The surface this binder covers is built from short strands, edged by loops and helices, and mixes exposed aromatic rings with serines and accessible backbone groups. It belongs to a restriction endonuclease subunit S from the Terrabacteria group, possibly a single domain of it. The binder is a nanobody, numbered sequentially along its chain.

Target sequence: MAKINTDSWTAFKLSDIFFMSNTKSIVQKSIIPDSGTIPYVTAQAGNNGILTYIDCPSEWLDSGNCIMIGGKTLTFSYQAVSFCSNDSHNIALYLKDSTKATEPIYLFLIVALRAALSQKYSWGDSISMKRIKSESFYLPTTKSGSPDWEYMNLYMKKVLASAKDHLDCLLPVSI

Starting nanobody: DVQLVESGGGLVQPGGSLRLSCAASESITNGDIMAWYRQGPGEQRELVAVIINSESPYYADSVKGRFTISRDNAKNMVYLLMSNLRPEDTAVYYCNRWNGDPWGQGTQVTVSS

Computed backbone of the complex, before any changes:
């Protein structure tokens, strides 16, 4: 299911595609586990990076509908709603074109980001705001040279529909 | 449901400065991405600056280095400090949440010699 032809893909700078921000840093000892509905995100592998759900002051929030990168953990998650982050090394990415800021497109972008960034982490350095601003990734590209958002949307909708029916297949997940 | 009221516009000579203010009727938090837009005569509304939190501003290339966006969540305020103004900066300036509706009345900035 995950076979795609990438010959027409071109490189795009992350800084051209996303607004980027380090998250707030709310240490785990400051929160009360299971106290509310706000995701407390530690960027751990699994459970979409969420350790628990809390009640917290609104000034602790980071805005949702973003990709959250755990800079130390090398994790990527889609955070649909506003959340509370444990570590300011975490980086939130917000699509500059908000008309494209949907879950299927963000999930496609996560796969593309993992493909672009995973080799660089084999050398032991945390990803930082400075480093991510200079990074590029390959995306499906229209004849006019822009990202092919419709292709990404349709591809991911098919993947998500198939996964719901069979509970299998996201591209980078090992079997 | 948040109402946003822009103020601080006016007539200024090229090279001058203005400070725009945006008062929110309800609390704004770091969960709210705030922005300034402008619409020149006969033009489409365009994004000028975005502030994700107090430390993460972004600017259109046409204003980078001349404009500074800031926010004070405790006062429910967003600001745009404009310096070295040019005639092409003439526009109605609007504050909103990034992707927000509806729009306020805006504040007119006119840069003329």
């Amino acid at each position: 299911m995950a076979k795609i032809n990438t010959d027409s893909w071109t490189a795009f700078k992350l800084s051209d595609i996303f607004f980027m921000s380090n998250t707030k840093s709310i240490v785990q000892k400051s929160i009360i586990p299971d106290s509310g509905t706000i995701p407390y995100v530690t960027a751990q592998a699994g459970n979409n990076g969420i350790l628990t759900y809390i009640d917290c002051p609104s000034e602790w929030l980071d805005s949702g509908n973003c990709i959250m990168i755990g800079g130390k953990t090398l994790t990527f998650s889609y955070q649909a709603v506003s959340f509370c982050s444990n570590d300011s090394h975490n980086i939130a990415l917000y699509l500059k074109d908000s008309t494209k800021a949907t879950e299927p497109i963000y999930l496609f972008l996560i796969v593309a980001l993992r493909a672009a960034l995973s080799q660089k982490y084999s050398w032991g350095d945390s990803i930082s705001m400075k480093r991510i601003k200079s990074e590029s990734f390959y995306l499906p590209t229209t004849k006019s040279g822009s990202p092919d958002w419709e292709y990404m949307n349709l591809y991911m909708k098919k993947v998500l529909a198939s996964a719901k029916d069979h509970l299998d297949c996201l591209l980078p997940v090992s079997i | 449901d948040v109402q946003l009221v822009e103020s601080g516009g006016g007539l200024v000579q090229p090279g001058g400065s203005l400070r725009l203010s945006c008062a929110a009727s309800e609390s704004i938090t770091n969960g709210d991405i705030m922005a300034w837009y402008r619409q020149g005569p006969g033009e489409q509304r365009e994004l000028v600056a975005v502030i994700i939190n107090s430390e993460s501003p972004y600017y259109a290339d046409s204003v980078k280095g001349r404009f500074t966006i800031s926010r004070d969540n405790a006062k429910n305020m967003v600001y745009l400090l404009m310096s070295n103004l040019r005639p092409e900066d003439t526009a109605v300036y609007y504050c909103n949440r990034w992707n927000g509706d509806p729009w306020g009345q805006g504040t007119q900035v006119t840069v003329s010699s």

At the outset, the binder's Val50, Ile52 and Tyr58 in CDR2 and Trp98 in CDR3 gather around target Phe19, while binder Asn53 and Ser56 hydrogen-bond to target Ser21. CDR1 reaches target Lys24, Ser58, Ser63 and Tyr94. All structures and binding outcomes here are computed, not measured.

The first design, with N30Y, N53P and S56Y, shows a large predicted loss in affinity relative to the start. It gives up the contact of binder Asn30 with target Lys24 and both side chains that bond to target Ser21. Proline cannot donate a hydrogen bond and tyrosine is much bulkier than serine, so disruption at Ser21 is plausible, but no reliable pose emerges to check this.

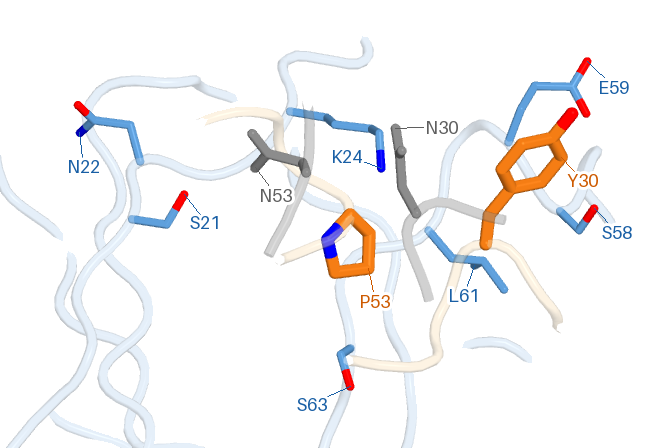
N30Y and N53P near target Ser21, Lys24 and Ser63, with old side chains gray, new ones orange and target residues blue. Each close-up shows one of several predicted models, with close polar atoms joined by dashes; only those that persist from model to model count as bonds in the text.

The modeled complex suggests that T29H loosens binding compared with the start. Binder Thr29 rests against target Ser58; histidine keeps that contact, bonds to the Ser58 backbone and reaches target Leu61. Elsewhere, however, binder Ser56 loses its bond to target Ser21, and binder Tyr58 its packing against target Met20. The local gain may come at the cost of seating CDR2 less well.

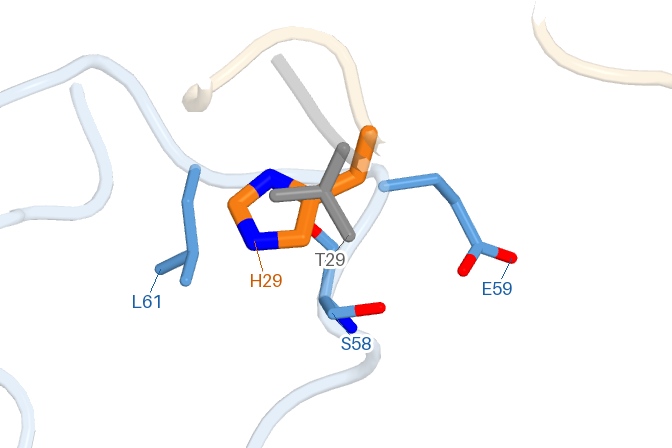
T29H beside target Ser58, Glu59 and Leu61.

Introduced into the starting binder, N30Q, G31F and I52D give a predicted affinity that is severely compromised. Binder Ile52 normally lies against target Phe19, Ser21 and Tyr94, and the backbone of binder Gly31 bonds to target Ser63. The variant cannot be placed with confidence. Burying a carboxylate between aromatic rings is probably costly, and phenylalanine may crowd CDR1.

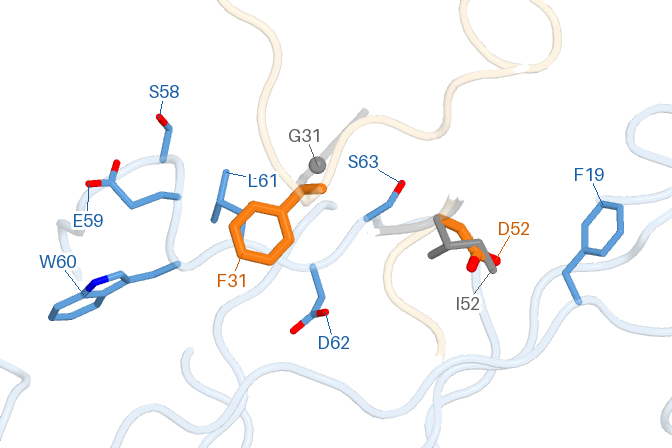
I52D and G31F laid onto the earlier pose, near target Phe19, Leu61 and Ser63.

The design with N30G, I33Y and N99H shows a large computed drop in affinity from the start. In the starting binder, Asn30 touches target Lys24, Ile33 fits against target Ser63 and Tyr94, and Asn99 bonds to target Ser98. Tyrosine may be too large for the isoleucine's space, but without a dependable pose the cause stays open.

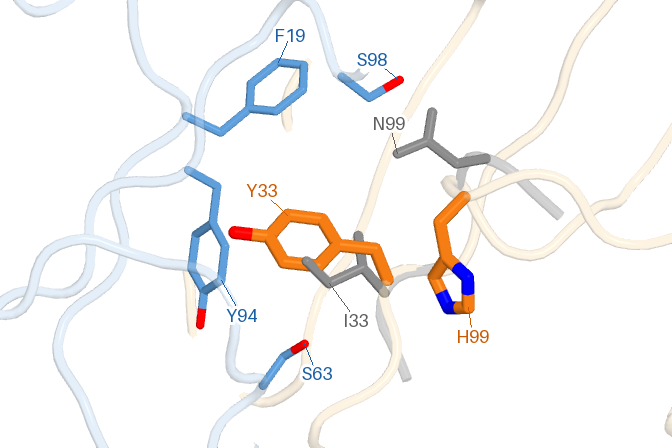
I33Y and N99H superimposed on the earlier pose, with target Ser63, Tyr94 and Ser98.

Modeling suggests that S56V greatly weakens binding relative to the start. The hydroxyl of binder Ser56 bonds to target Ser21, whereas valine only grazes it. Binder Ile52 also loses contact with Ser21, and binder Tyr58 its packing against target Met20. New contacts from binder Gly31 to target Ser82 and binder Leu47 to target Phe19 do not compensate. Because this replacement stands alone, it points to the hydroxyl at position 56 as important.

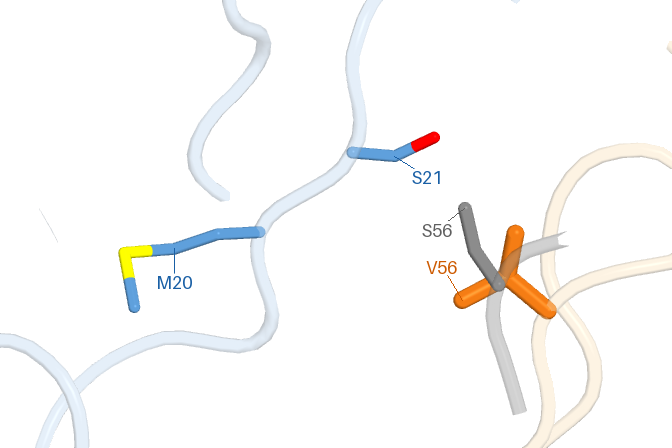
S56V next to target Met20 and Ser21.

Placed in the starting binder, W98R improves the predicted affinity. Binder Trp98 spreads across target Phe19, Tyr94, Leu95, Lys96 and Ser98 without hydrogen bonding. Arginine keeps the Phe19 contact and bonds to the backbone of Leu95 and Lys96. Its long aliphatic stem suits an aromatic neighbor, and its guanidinium suits backbone carbonyls. These bonds appear to outweigh the lost packing, including that of binder Asn99 against target Ser98. This design becomes the current lead.

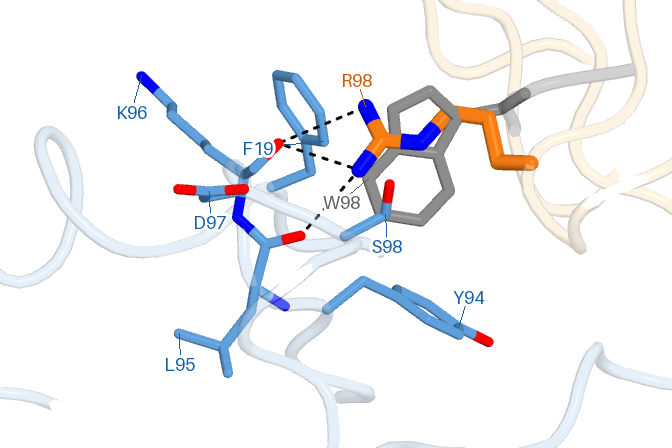
W98R among target Phe19, Tyr94, Leu95 and Lys96.

The design adding V50I, E55D and S56T shows a predicted gain in affinity over the current lead. Binder Ile50 meets target Phe19 as valine does, and position 55 makes no lasting contact in either form. Binder Thr56 preserves the bond to target Ser21 and now also nestles against it, consistent with keeping a hydroxyl while adding a methyl group. Binder Asn30 gains contact with target Glu59, and binder Arg98 with target Ser98. No single replacement can claim the credit, and all three are carried forward.

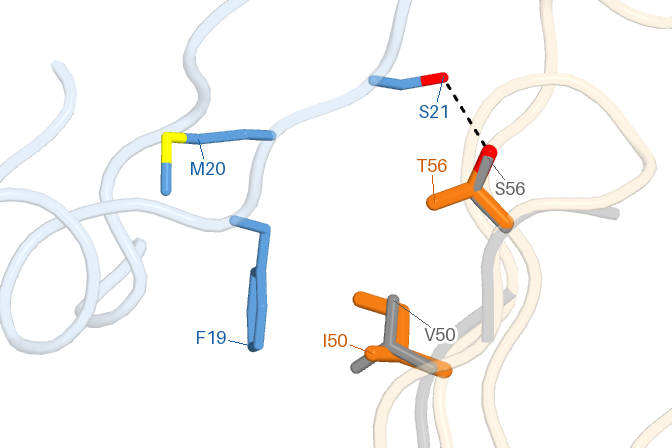
S56T and V50I with target Phe19, Met20 and Ser21.

The modeled complex indicates that P57R with N99Y tightens binding beyond the current lead. Binder Asn99 only brushes target Asn65 and Ser98, while the larger tyrosine lies against target Ser98 and Ala101. Neither proline nor arginine at binder position 57 holds a steady contact. Framework Leu47 of the binder now meets target Phe19, and binder Asn30 loses its packing against target Glu59. The ring may help, though an indirect effect of removing proline is also possible. Both replacements join the current lead.

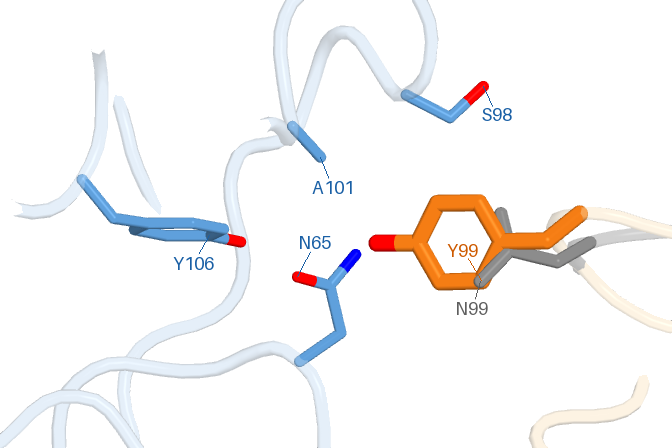
N99Y near target Asn65, Ser98, Ala101 and Tyr106.

Introduced into the current lead, I33V, T56I and R98K leave the expected affinity sharply reduced. No trustworthy pose results, so we reason from the old contacts. Valine shortens the side chain facing target Ser63 and Tyr94, isoleucine removes the hydroxyl serving target Ser21, and lysine lacks the branched head that can span target Leu95 and Lys96. The missing hydroxyl echoes S56V, although any of the three could contribute.

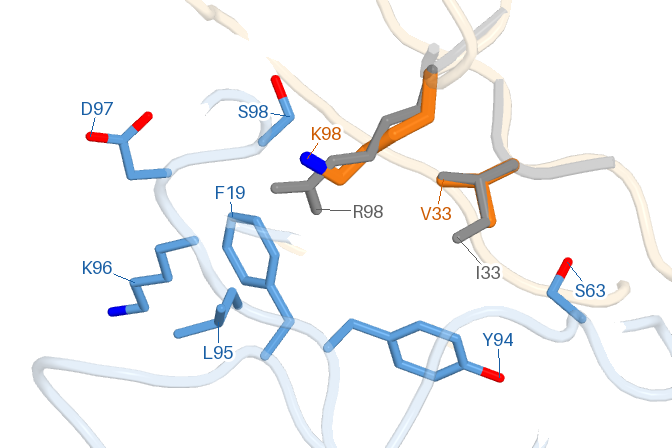
R98K and I33V laid onto the earlier pose, with target Ser63, Tyr94, Leu95 and Lys96.

The design with R98Y and Y99N shows a predicted loss in affinity against the current lead. Binder Tyr98 touches and hydrogen-bonds to target Leu95 and Ser98, but lacks arginine's contact with target Phe19 and its bond to the target Lys96 backbone. Binder Asn99 merely skims the patch that tyrosine covers, and binder Asn53 loses a bond to target Tyr94. Together with W98R, this suggests that arginine fits position 98 better than an aromatic ring does.

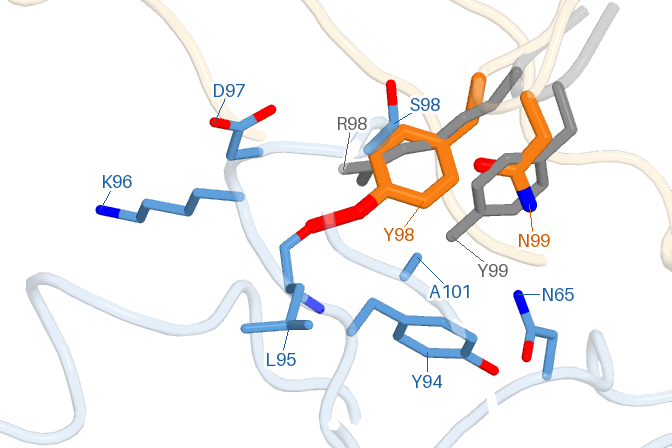
R98Y and Y99N beside target Leu95, Lys96, Ser98 and Ala101.

Modeling suggests that D32T with Y58F binds far more loosely than the current lead. Binder Phe58 still leans on target Phe19 but, lacking tyrosine's hydroxyl, loses the bond to the backbone of target Met20. Binder position 32 goes from no stable contact to a faint touch on target Ser63. The lost bond is the visible explanation, though removing the aspartate could also alter CDR1.

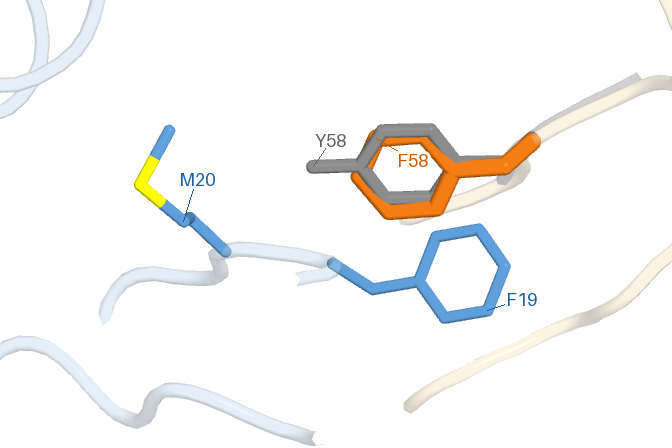
Y58F against target Phe19 and Met20.

Built into the current lead, I52T and Y99K give a much poorer computed affinity. Binder Ile52 contacts target Phe19 and Tyr94, and binder Tyr99 covers target Ser98 and Ala101; the variant has no reliable placement. As with I52D, a more polar side chain may suit the aromatic pair badly, but neither design isolates position 52.

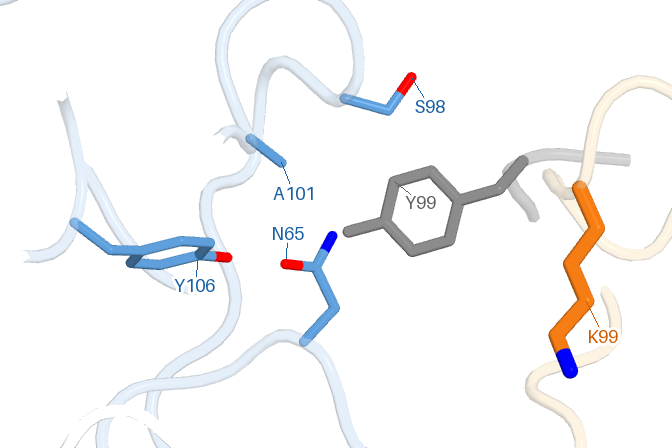
Y99K superimposed on the earlier pose, near target Asn65, Ser98 and Ala101.

The design with G31Q, Y58V and Y99K shows a large predicted fall in affinity from the current lead. Its pose is uncertain, so the new contacts are unknown. Valine offers neither the ring that binder Tyr58 sets against target Phe19 nor the hydroxyl for target Met20. Glutamine adds bulk where binder Gly31 approaches target Ser63, and lysine replaces the ring beside target Ala101. Each is a possible cause.

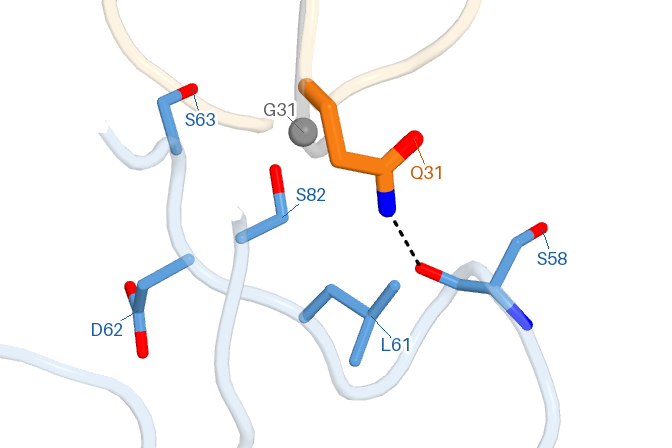
G31Q near target Leu61, Asp62, Ser63 and Ser82.

The modeled complex suggests that T29Q, N53Q and Y99T greatly loosen binding versus the current lead. There, binder Asn53 bonds to target Ser21, Tyr94 and the Ser63 backbone while touching Asp62. Glutamine retains only the Ser21 bond, perhaps because its extra methylene carries the amide out of register. Binder Gln29 hardly reaches target Ser58, and binder Thr99 holds no steady contact. A renewed touch between binder Asn30 and target Glu59 does not offset these losses.

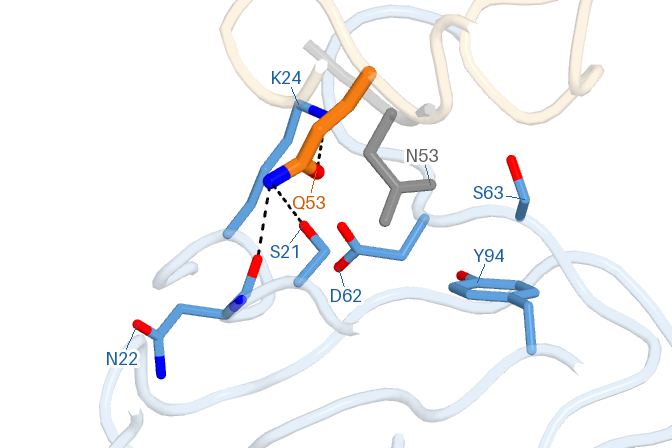
N53Q among target Ser21, Asp62, Ser63 and Tyr94.

Introduced alone into the current lead, N30G lowers the predicted affinity. Binder Asn30 bonds to the backbone of target Glu59, whereas glycine forms a main-chain bond with the backbone of target Ser58. Binder Asn53 also loses its bonds to target Ser63 and Tyr94. As with T29H, a change in CDR1 seems to disturb contacts made by CDR2.

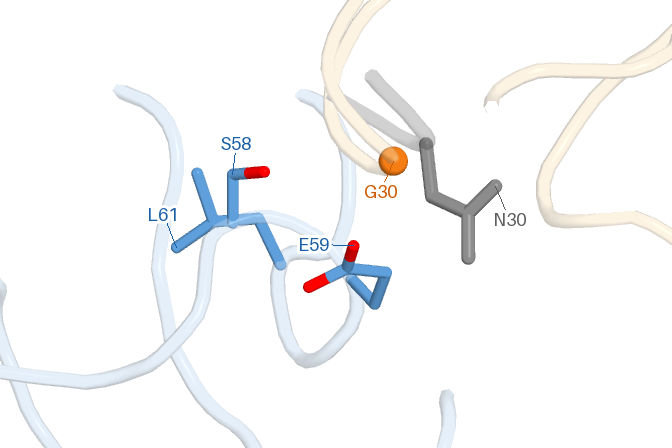
N30G beside target Ser58, Glu59 and Leu61.

The design with G31A and Y99N shows essentially no change in predicted affinity, and the current lead stays. Binder Ala31 keeps the backbone bond to target Ser63 and adds contact with target Leu61, while binder Asn99 gives up tyrosine's contacts with target Ser98 and Ala101. A gain and a loss may cancel, or both replacements may matter little.

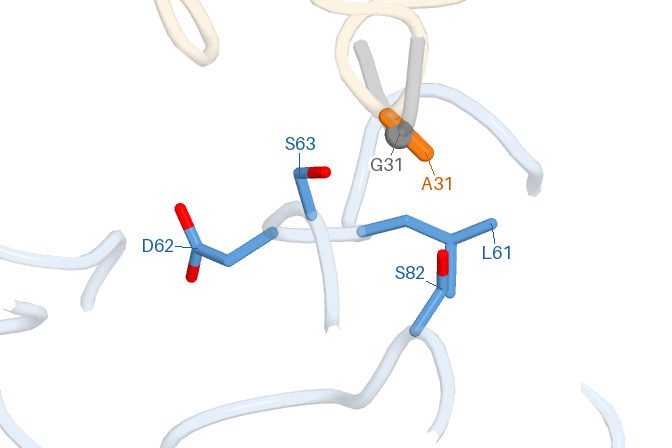
G31A with target Leu61, Asp62, Ser63 and Ser82.

The best design overall carries V50I, E55D, S56T, P57R, W98R and N99Y. It is predicted to bind far better than the start, with a confidently modeled interface.

Final nanobody: DVQLVESGGGLVQPGGSLRLSCAASESITNGDIMAWYRQGPGEQRELVAIIINSDTRYYADSVKGRFTISRDNAKNMVYLLMSNLRPEDTAVYYCNRRYGDPWGQGTQVTVSS

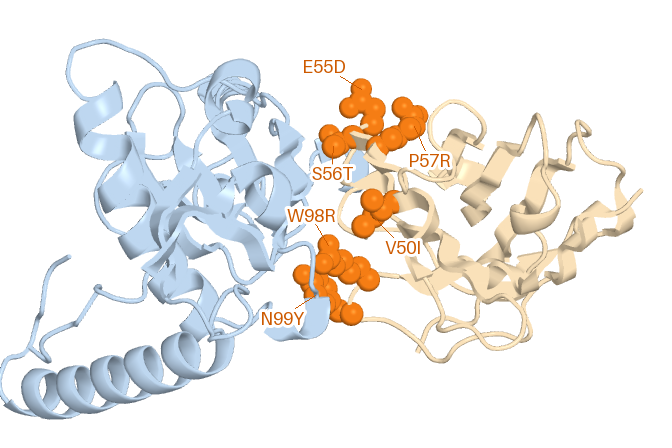
The whole final complex, with the target pale blue, the binder pale orange and side chains that differ from the start as orange spheres.

For this target, the predictions favor a nonpolar center surrounded by well-placed hydrogen bonds. Binder Ile33, Leu47, Ile50, Ile52 and Tyr58 cover target Phe19 and Tyr94, with the hydroxyl of binder Tyr58 reaching the target Met20 backbone. Target Ser21 is best served by a small hydroxyl side chain at binder position 56 and asparagine at 53. Arginine is favored at binder position 98, where it links target Phe19 to the Leu95 and Lys96 backbone. At the binder's edges, the models prefer Thr29, Asn30 and a small residue at 31, while Tyr99 is a less certain benefit.

Single replacements argue against valine at binder position 56, histidine at 29 and glycine at 30. Combined replacements caution, less firmly, against polar residues at 52, bulk at 31 or 33, a longer amide at 53 and loss of the hydroxyl at 58. Above all, the predictions disfavor a new contact at the rim that costs the hydrogen bonds of CDR2.